Redesigning an antibody Fv against algal POP5

The target was ribonuclease P/MRP protein subunit POP5 from Chlorophyta: MVRFKNRFLLFELIWKDGRIDETLTEANIQAVLRDSLALNFGDYGLGVCLASQQVKYYNPLTNLCIVRCGRDQYKEVLASMTTITTFRYRTVMMHLLHNGGTLASCQRAAIEHNRAILQNMRLTQSQQKLASEAEERFQAMEI

The starting antibody Fv was: VH: QVQLQQWGAGLLKPSETLSLTCGVYGESVRSGLWSWVRQPPGKRLEWIGEIYRAAFKIYHPSLKSRVTISLDMSKNQFSLNLTSVTAADTAVYFCARGRNTEGGGFSPWGQGTLVTVSS VL: DIQMTQSPSFVSASVGDRVTITCRASQGVDDYLAWYQQKPGKAPKLVIYAADKLQSGVPSRFSGSGSGTEFTLTISSLQPEDFATYYCQHLYGYTSFGQGTKLEIK

This is the structural model for those sequences.
């Protein structure tokens, strides 16, 4: 099996208003990132990054987001992610928490941050169920 | 500099499908947030829904079961389909560009299309 | 669902007057609020965004203020072209518009 050279970036989305929007999805973050890649690096630059770029995880309760990209394009992906400052009329900062070459190190970082974030939240019953399943999802995540 | 121009059939019978198209000039449909808004005669503006690329769509809950908003990137257009119309769907329909900035509002708007649903 | 309520529904005023229109949200929307001017048979035009920011090309006699649940649009010295219906809009999650305030010449 040919090993694909990947980078895994862990972000926290920090919203200026501090509000949780449970309707946000991985697909939404993916679309905004692809738009940012095209804006920053043109259609050719987007095309080069798309071969290996994927949002692997997003949870609107914790705002943790895991982005896979190619080792050779991670700087472009990082720059394009961090230059996103608005989403659907809201101000956001894409804060990098971890940059590593293995899924395992990113999973450990994600679990650690997930636990820290959740300990300070008041959650509804449905939110508590979603939060308790997050660790299992991190451990089940595949490249 | 960005301009919106809309078109589509303005007279429908009950149960038909409303279909409107908005052409975008001066900007790629990829880069904006695109909305449809309607205004029944003498009443307030009612937001219908919004699209950002094919992957992000949000519709007003009261219309969600009947509404589809779509992009055509090759023609630089977006469209509205509203199925199973009734007289309550009679309104002027506008397309509008959502400004992707904090609290950005809608600018510009299309010229409007009066859609009348009659028996 | 966030309901937007404008007051007054109707204003009769003269050229040169100062006019203030109020918009209330049923729950907090921070500063995610826009104001529009609409004349008969025309599409709305954006006047104010983000509660207090003036849209490009809009005269400086227009201003907005407020945050959270209560917002105002002020026209400091009314001009003949300002007679129209004004709408507020919140932009949090789903969006919705107020019922409008009609501004007429006295």
């Amino acid at each position: 099996m040919v090993r694909f050279k990947n980078r895994f970036l862990l972000f926290e989305l920090i919203w200026k208003d501090g509000r949780i929007d449970e309707t946000l999805t991985e697909a939404n973050i993916q679309a905004v990132l692809r738009d940012s890649l095209a804006l920053n690096f043109g259609d050719y630059g987007l095309g080069v990054c798309l071969a290996s770029q994927q949002v692997k995880y997003y949870n609107p309760l914790t705002n943790l987001c895991i982005v896979r990209c190619g080792r050779d394009q991670y700087k472009e992906v990082l720059a394009s992610m961090t230059t996103i400052t608005t989403f659907r009329y809201r101000t956001v900062m894409m804060h990098l928490l971890h940059n590593g070459g293995t899924l395992a190190s990113c999973q450990r970082a994600a679990i650690e941050h997930n636990r820290a974030i959740l300990q300070n939240m008041r959650l509804t019953q449905s939110q508590q169920k979603l939060a308790s399943e997050a660790e299992e999802r991190f451990q089940a995540m595949e490249i | 500099q960005v301009q919106l121009q809309q078109w589509g059939a303005g007279l429908l019978k009950p149960s038909e499908t409303l279909s409107l198209t908005c052409g975008v000039y001066g900007e790629s449909v990829r880069s904006g947030l695109w909305s449809w808004v309607r205004q029944p005669p003498g009443k307030r503006l009612e937001w219908i829904g919004e699209i950002y690329r094919a992957a992000f769509k949000i519709y007003h809950p009261s219309l969600k079961s009947r509404v589809t908003i779509s992009l055509d990137m090759s023609k630089n257009q977006f469209s509205l389909n509203l199925t199973s119309v009734t007289a309550a769907d009679t309104a002027v329909y506008f397309c509008a560009r959502g400004r992707n900035t904090e609290g950005g509002g809608f600018s510009p708007w299309g010229q409007g299309t009066l859609v009348t649903v009659s028996s | 669902d966030i309901q937007m309520t404008q007051s007054p529904s109707f204003v009769s005023a003269s050229v040169g007057d100062r006019v203030t229109i109020t918009c209330r949200a049923s729950q907090g929307v921070d500063d995610y609020l826009a104001w529009y001017q609409q004349k008969p048979g025309k599409a709305p035009k954006l006047v104010i965004y983000a509660a207090d920011k003036l849209q490009s090309g809009v005269p400086s006699r227009f201003s907005g203020s407020g945050s959270g649940t209560e917002f105002t649009l002020t026209i400091s010295s009314l001009q003949p072209e300002d007679f129209a219906t004004y709408y507020c809009q919140h932009l949090y999650g789903y969006t919705s518009f107020g019922q409008g305030t009609k501004l007429e010449i006295k």

The site combined a helical face, including Asn28, Val32 and Asp35, with loops spanning Lys16 to Leu24 and Ile84 to Thr91. Binder residues carry H: or L: for heavy or light chain, numbered sequentially along each, and unprefixed residues are the target's. Every structure and outcome here was computed, and no affinity measurement backs them. Each round modified the incumbent, the best design so far.

Round 1 tried H:S31Y/H:Y52K in CDR-H1 and CDR-H2. H:Ser31 had no steady contact, while H:Tyr52 rested against Val32. With these substitutions, binding was likely to be far poorer. The model could not place the variant reliably, so any explanation is inference, but lysine may have suited a greasy valine badly.

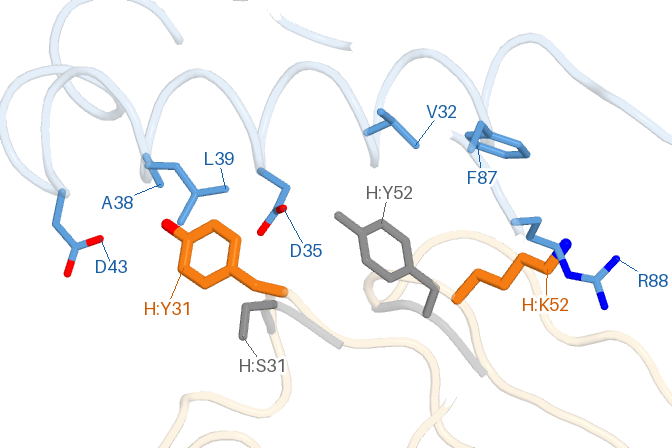
H:S31Y/H:Y52K overlaid on the incumbent's pose near Val32 and Asp35, with old side chains gray, new ones orange and target residues blue. Each close-up shows one of several predicted models, with close polar atoms joined by dashes; a bond that most other predictions lack is treated as absent in the text.

Round 2 tested H:R30Y/H:F106M. H:Arg30 formed a salt bridge with Asp43, and H:Phe106 in CDR-H3 grazed Tyr89. Introducing the pair was predicted to lower binding sharply. No dependable complex emerged, perhaps because tyrosine could not replace the positive charge.

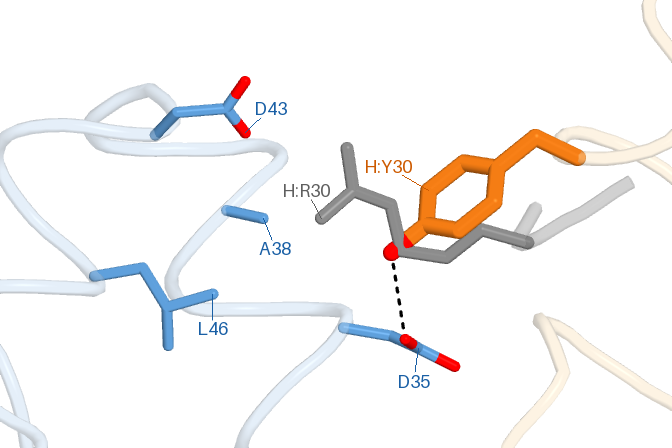
H:R30Y near Asp35 and Asp43.

Round 3 brought H:G103D/L:Y32Q. H:Gly103 shared a backbone hydrogen bond with Tyr89, while L:Tyr32 in CDR-L1 hydrogen-bonded to Asp17 and lay against it and Arg90. According to the prediction, the binder became much worse at holding the target. Its placement was uncertain, though a side chain at H:103 might have hindered the close approach of the backbones.

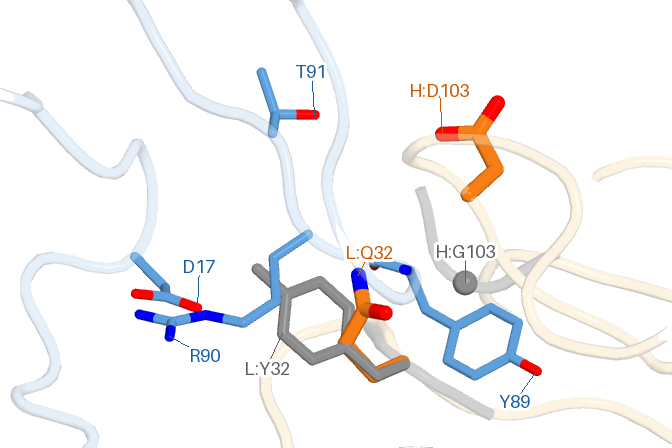
H:G103D/L:Y32Q overlaid on the incumbent's pose beside Asp17 and Tyr89.

Round 4 combined H:L33I/H:N100H/L:L91V. Both leucines touched Tyr89, H:Leu33 also met Arg88, and H:Asn100 brushed those two and Thr86. Predicted binding went down steeply. With no trustworthy structure, the cause stayed open, although three neighbors of Tyr89 had changed shape at once.

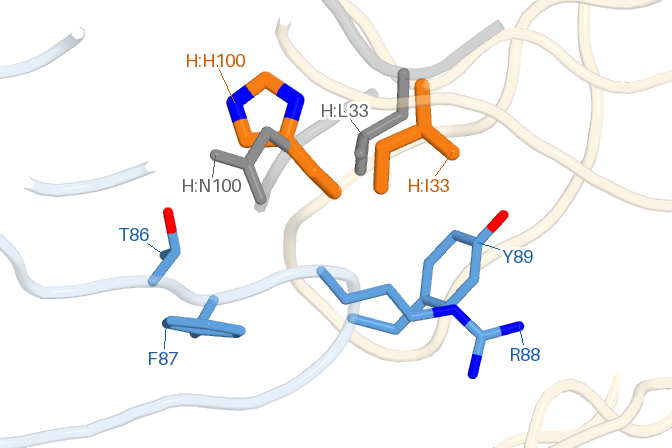
H:L33I/H:N100H beside Thr86, Arg88 and Tyr89.

Round 5 tried H:F56L/H:G98Q/L:G28A. H:Phe56 leaned on Asn28 and Arg88, while H:Gly98 and L:Gly28 skimmed Tyr89 and Arg19, respectively. The set made modelled binding much weaker, with no settled pose. Glycines permit tight turns, so replacing two may have strained the loops.

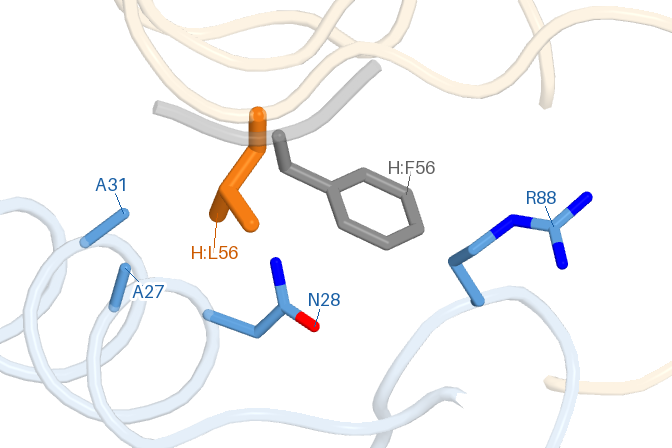
H:F56L overlaid on the incumbent's pose near Asn28 and Arg88.

Round 6 tested H:E50Q/H:T101V/H:E102R. H:Glu50 paired with Arg88 and hydrogen-bonded to Tyr89, H:Thr101 lightly touched Thr86 and Tyr89, and H:Glu102 paired with Lys16. The computed verdict was a binder far looser than the incumbent. Its position was unresolved, but removing both salt-bridging acids and putting arginine near Lys16 offered a plausible reason.

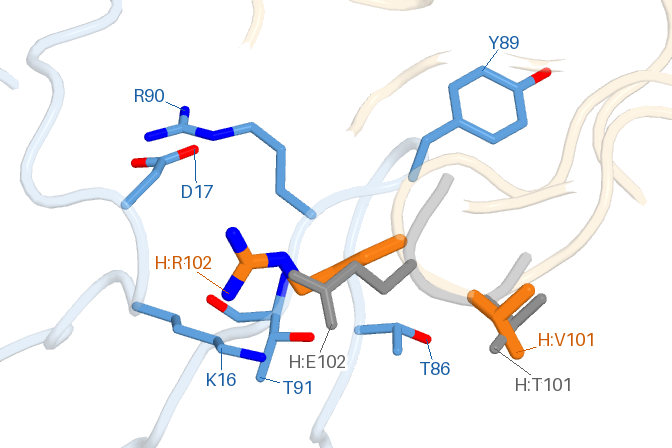
H:T101V/H:E102R overlaid on the incumbent's pose near Lys16 and Tyr89.

Round 7 brought L:Y32N/L:T95L. L:Tyr32 lay against Asp17 and Arg90, and L:Thr95 in CDR-L3 had no lasting contact. With both made, binding was likely to be better, and the variant became the incumbent. L:Asn32 hydrogen-bonded to the Tyr89 backbone, while L:Leu95 reached that residue's side of the interface and nestled against it. L:Tyr92 took up contact with Asp17, and an unfavorable charge approach between L:Asp30 and Asp17 eased. A fuller enclosure of Tyr89 probably helped, though neither substitution was tested alone.

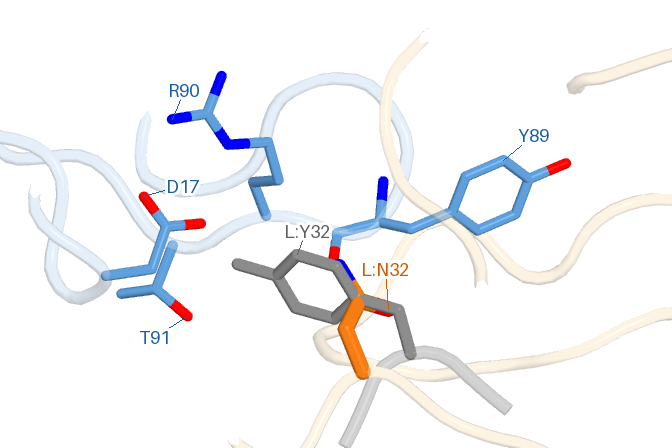
L:Y32N beside Asp17, Tyr89 and Arg90.

Round 8 tried H:G98P/L:L91Q. H:Gly98 was at the fringe of Tyr89, and L:Leu91 pressed against it. Introducing these was expected to lower binding greatly, and no reliable pose resulted. Proline may have distorted CDR-H3, or polar glutamine may have suited the aromatic ring poorly.

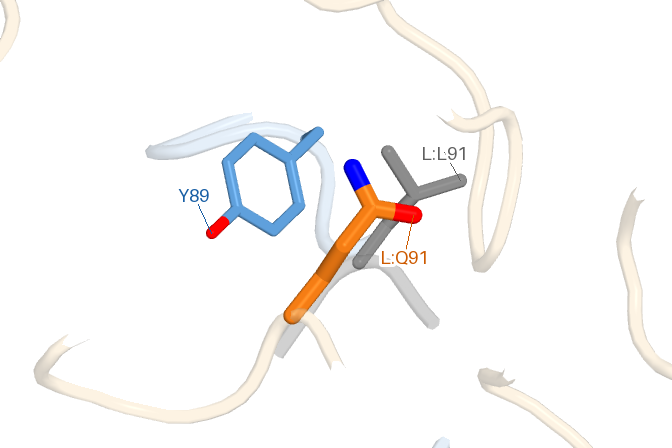
L:L91Q beside Tyr89.

Round 9 tested H:F56I/L:D30N. H:Phe56 now touched Asn28, Phe87 and Arg88, and L:Asp30 touched Asp17. According to the prediction, the binder was about as good at holding the target as before, so the incumbent stayed. H:Ile56 traded Arg88 for Ala31, and L:Asn30 kept the Asp17 contact. H:Tyr52 gained a hydrogen bond to the Arg88 backbone but left Val32, and H:Gly103 lost its bond to Tyr89. Gains and losses apparently cancelled.

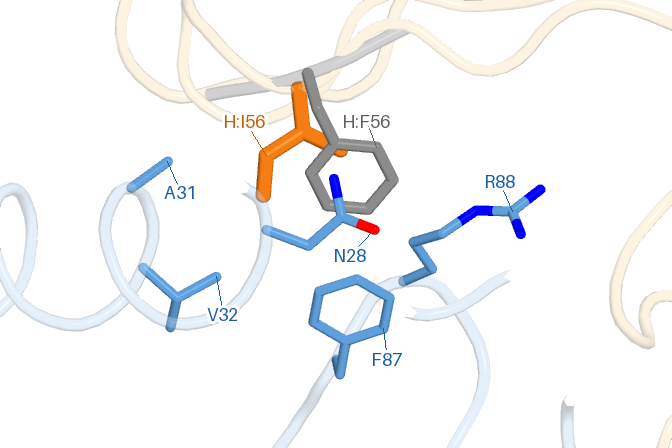
H:F56I among Asn28, Ala31, Phe87 and Arg88.

Round 10 combined H:E50A/H:Y52F/H:F56Y, all in CDR-H2. All three original residues touched Arg88, H:Glu50 through its salt bridge, and H:Tyr52 also hydrogen-bonded to the Thr86 backbone. Predicted binding fell a long way, leaving the complex ill-defined. As in round 6, the acid facing Arg88 was gone, and losing the H:Tyr52 hydroxyl may have added to the cost.

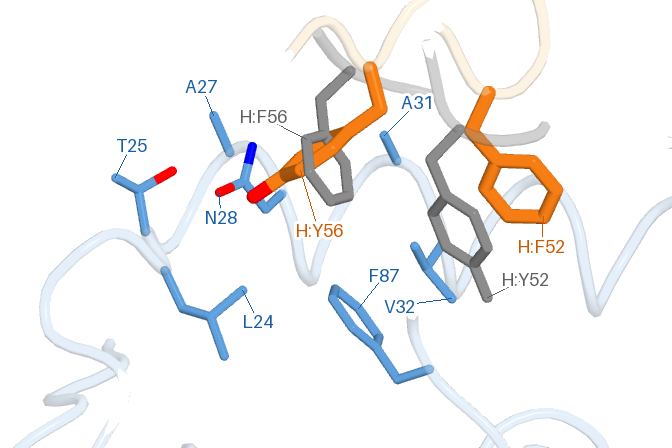
H:Y52F/H:F56Y overlaid on the incumbent's pose near Asn28, Val32 and Phe87.

Round 11 tried H:R53F/H:G105T. H:Arg53 formed a salt bridge with Asp35, and H:Gly105 grazed Tyr89. The pair made computed binding much weaker. No convincing arrangement was found, possibly because Asp35 lost a partner or CDR-H3 lost flexibility.

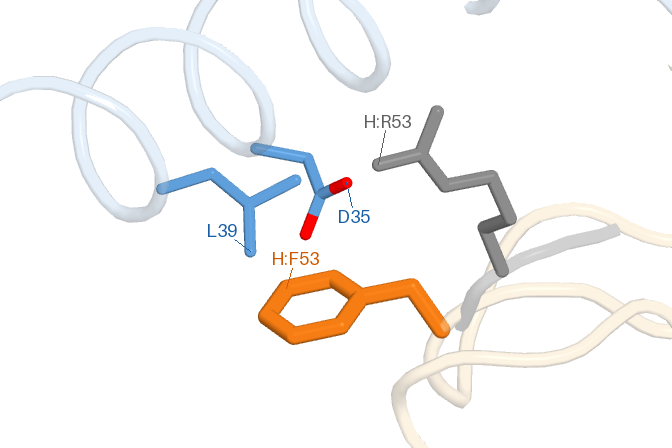
H:R53F overlaid on the incumbent's pose near Asp35 and Leu39.

Round 12 tested L:L91F/L:Y94I in CDR-L3, where L:Leu91 met Tyr89 and L:Tyr94 met Thr23. The variant was predicted to be looser than the incumbent. Both new residues kept those partners, but the heavy chain lost the H:Gly103 bond to Tyr89 and the H:Leu33 contact with Arg88, while H:Tyr52 moved from Val32 to Asp35. The bulkier phenylalanine may have nudged the target out of register.

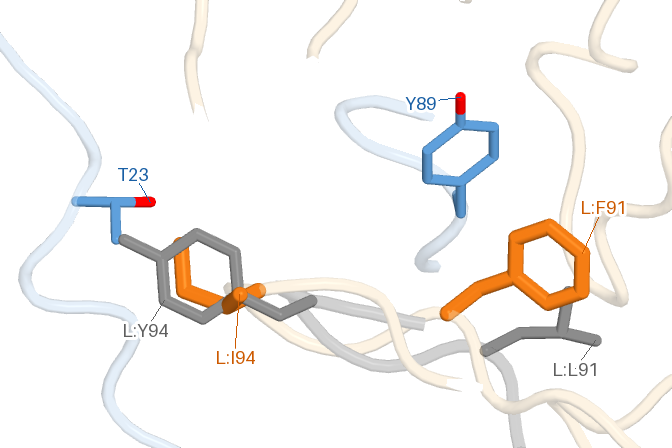
L:L91F/L:Y94I with Tyr89 and Thr23.

Round 13 brought H:F56M/H:E102D. H:Phe56 touched Asn28, Phe87 and Arg88, while H:Glu102 paired with Lys16 and hydrogen-bonded to Thr91. With these substitutions, binding was likely to be better, and both were carried forward. H:Met56 lay against Asn28, Val32 and Phe87. H:Asp102 kept both polar links, adding an Arg90 contact and a bond to the Thr91 backbone. H:Tyr52 also bonded to the Arg88 backbone and H:Arg53 reached Val32, although L:Asp30 again came close to the like-charged Asp17. A flexible hydrophobic side chain and a shorter acid may together have allowed a closer fit.

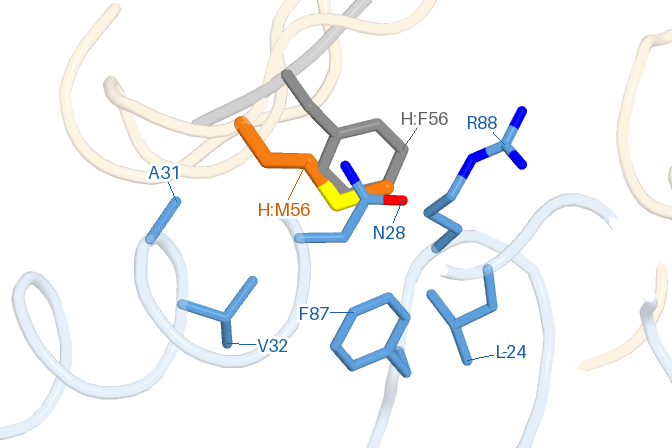
H:F56M among Asn28, Val32 and Phe87.

Round 14 tried H:R30I/H:G104E/L:D30E. H:Arg30 now paired with Asp35, H:Gly104 skimmed Tyr89, and L:Asp30 sat against Asp17. Introducing the trio was predicted to lower binding drastically, and the pose became unreliable. Losing the salt bridge or crowding Tyr89 could have been responsible, and glutamate retained the negative charge facing Asp17.

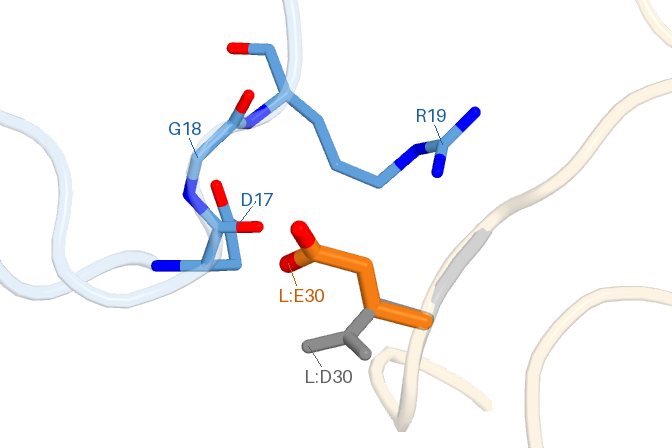
L:D30E overlaid on the incumbent's pose near Asp17 and Arg19.

Round 15 tested H:G105I/L:Y92G/L:Y94I. H:Gly105 brushed Tyr89, L:Tyr92 lay against Arg19 and Arg90, and L:Tyr94 touched Thr23. According to the prediction, the binder became far worse at holding the target, with no clear placement. Glycine at L:92 left nothing to cover the arginines, and added bulk at H:105 may also have hurt.

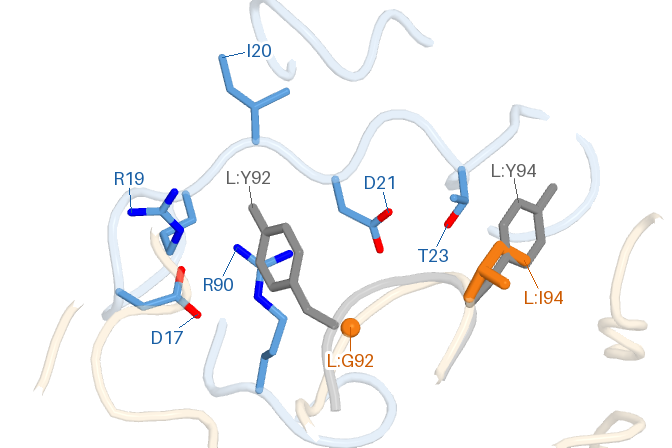
L:Y92G/L:Y94I overlaid on the incumbent's pose near Arg19, Thr23 and Arg90.

Round 16 combined H:L33I/H:T101I/L:Y92L. H:Leu33 met Arg88 and Tyr89, H:Thr101 lightly touched Arg88 through Arg90, and L:Tyr92 rested on Arg19 and Arg90. Predicted binding went up, making this the incumbent. All three positions kept their partners. The charge conflict between L:Asp30 and Asp17 disappeared, as did the H:Asp102 contact with Arg90, but the contacts did not clearly explain the gain. The result also suggested that H:L33I alone had not sunk round 4.

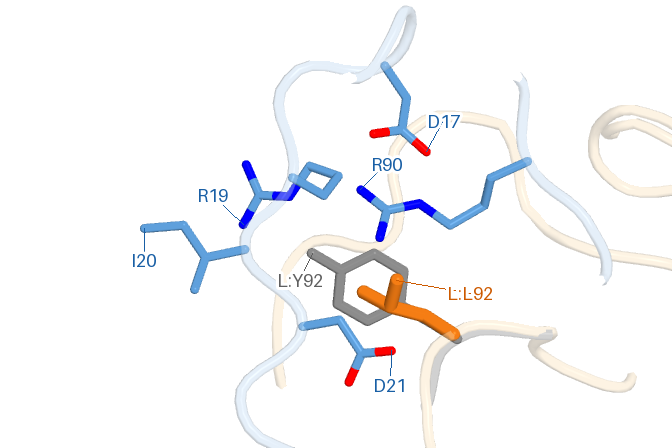
L:Y92L near Arg19 and Arg90.

The best design overall carried H:L33I/H:F56M/H:T101I/H:E102D/L:Y32N/L:Y92L/L:T95L. It was predicted to bind far better than the start, with a confidently modelled interface: VH: QVQLQQWGAGLLKPSETLSLTCGVYGESVRSGIWSWVRQPPGKRLEWIGEIYRAAMKIYHPSLKSRVTISLDMSKNQFSLNLTSVTAADTAVYFCARGRNIDGGGFSPWGQGTLVTVSS VL: DIQMTQSPSFVSASVGDRVTITCRASQGVDDNLAWYQQKPGKAPKLVIYAADKLQSGVPSRFSGSGSGTEFTLTISSLQPEDFATYYCQHLLGYLSFGQGTKLEIK

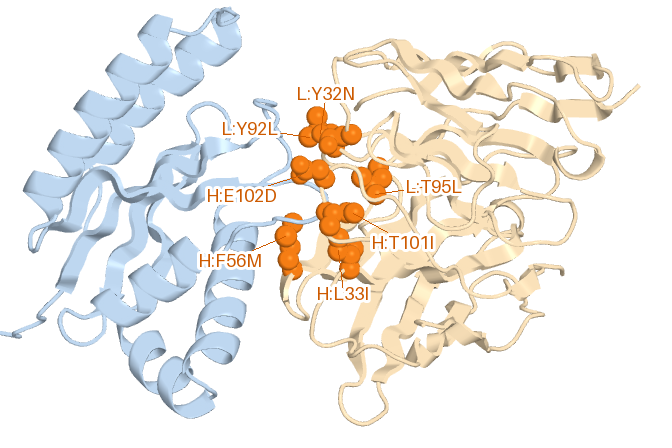
The final complex, with the target pale blue, the binder pale orange and side chains differing from the start as orange spheres.

The predictions favored an interface centered on Arg88 and Tyr89. Tyr89 was surrounded by aliphatic residues at H:33, L:91 and L:95 and by H:Phe106, with H:Gly103 bonding to its backbone. H:Glu50 supplied an acid for Arg88, and H:Tyr52 hydrogen-bonded along the neighboring backbone. Around that core, the favored design offered a short acid at H:102 for Lys16 and Thr91, arginines at H:30 and H:53 for Asp35, methionine at H:56 for Val32 and Phe87, a small amide at L:32 for Asp17, and leucine at L:92 for Arg19 and Arg90.

The predictions disfavored variants that removed those salt bridges, replaced CDR-H3 glycines, or changed H:Tyr52 or L:Leu91. Since substitutions always came in groups, these are patterns and do not establish the effect of any single residue.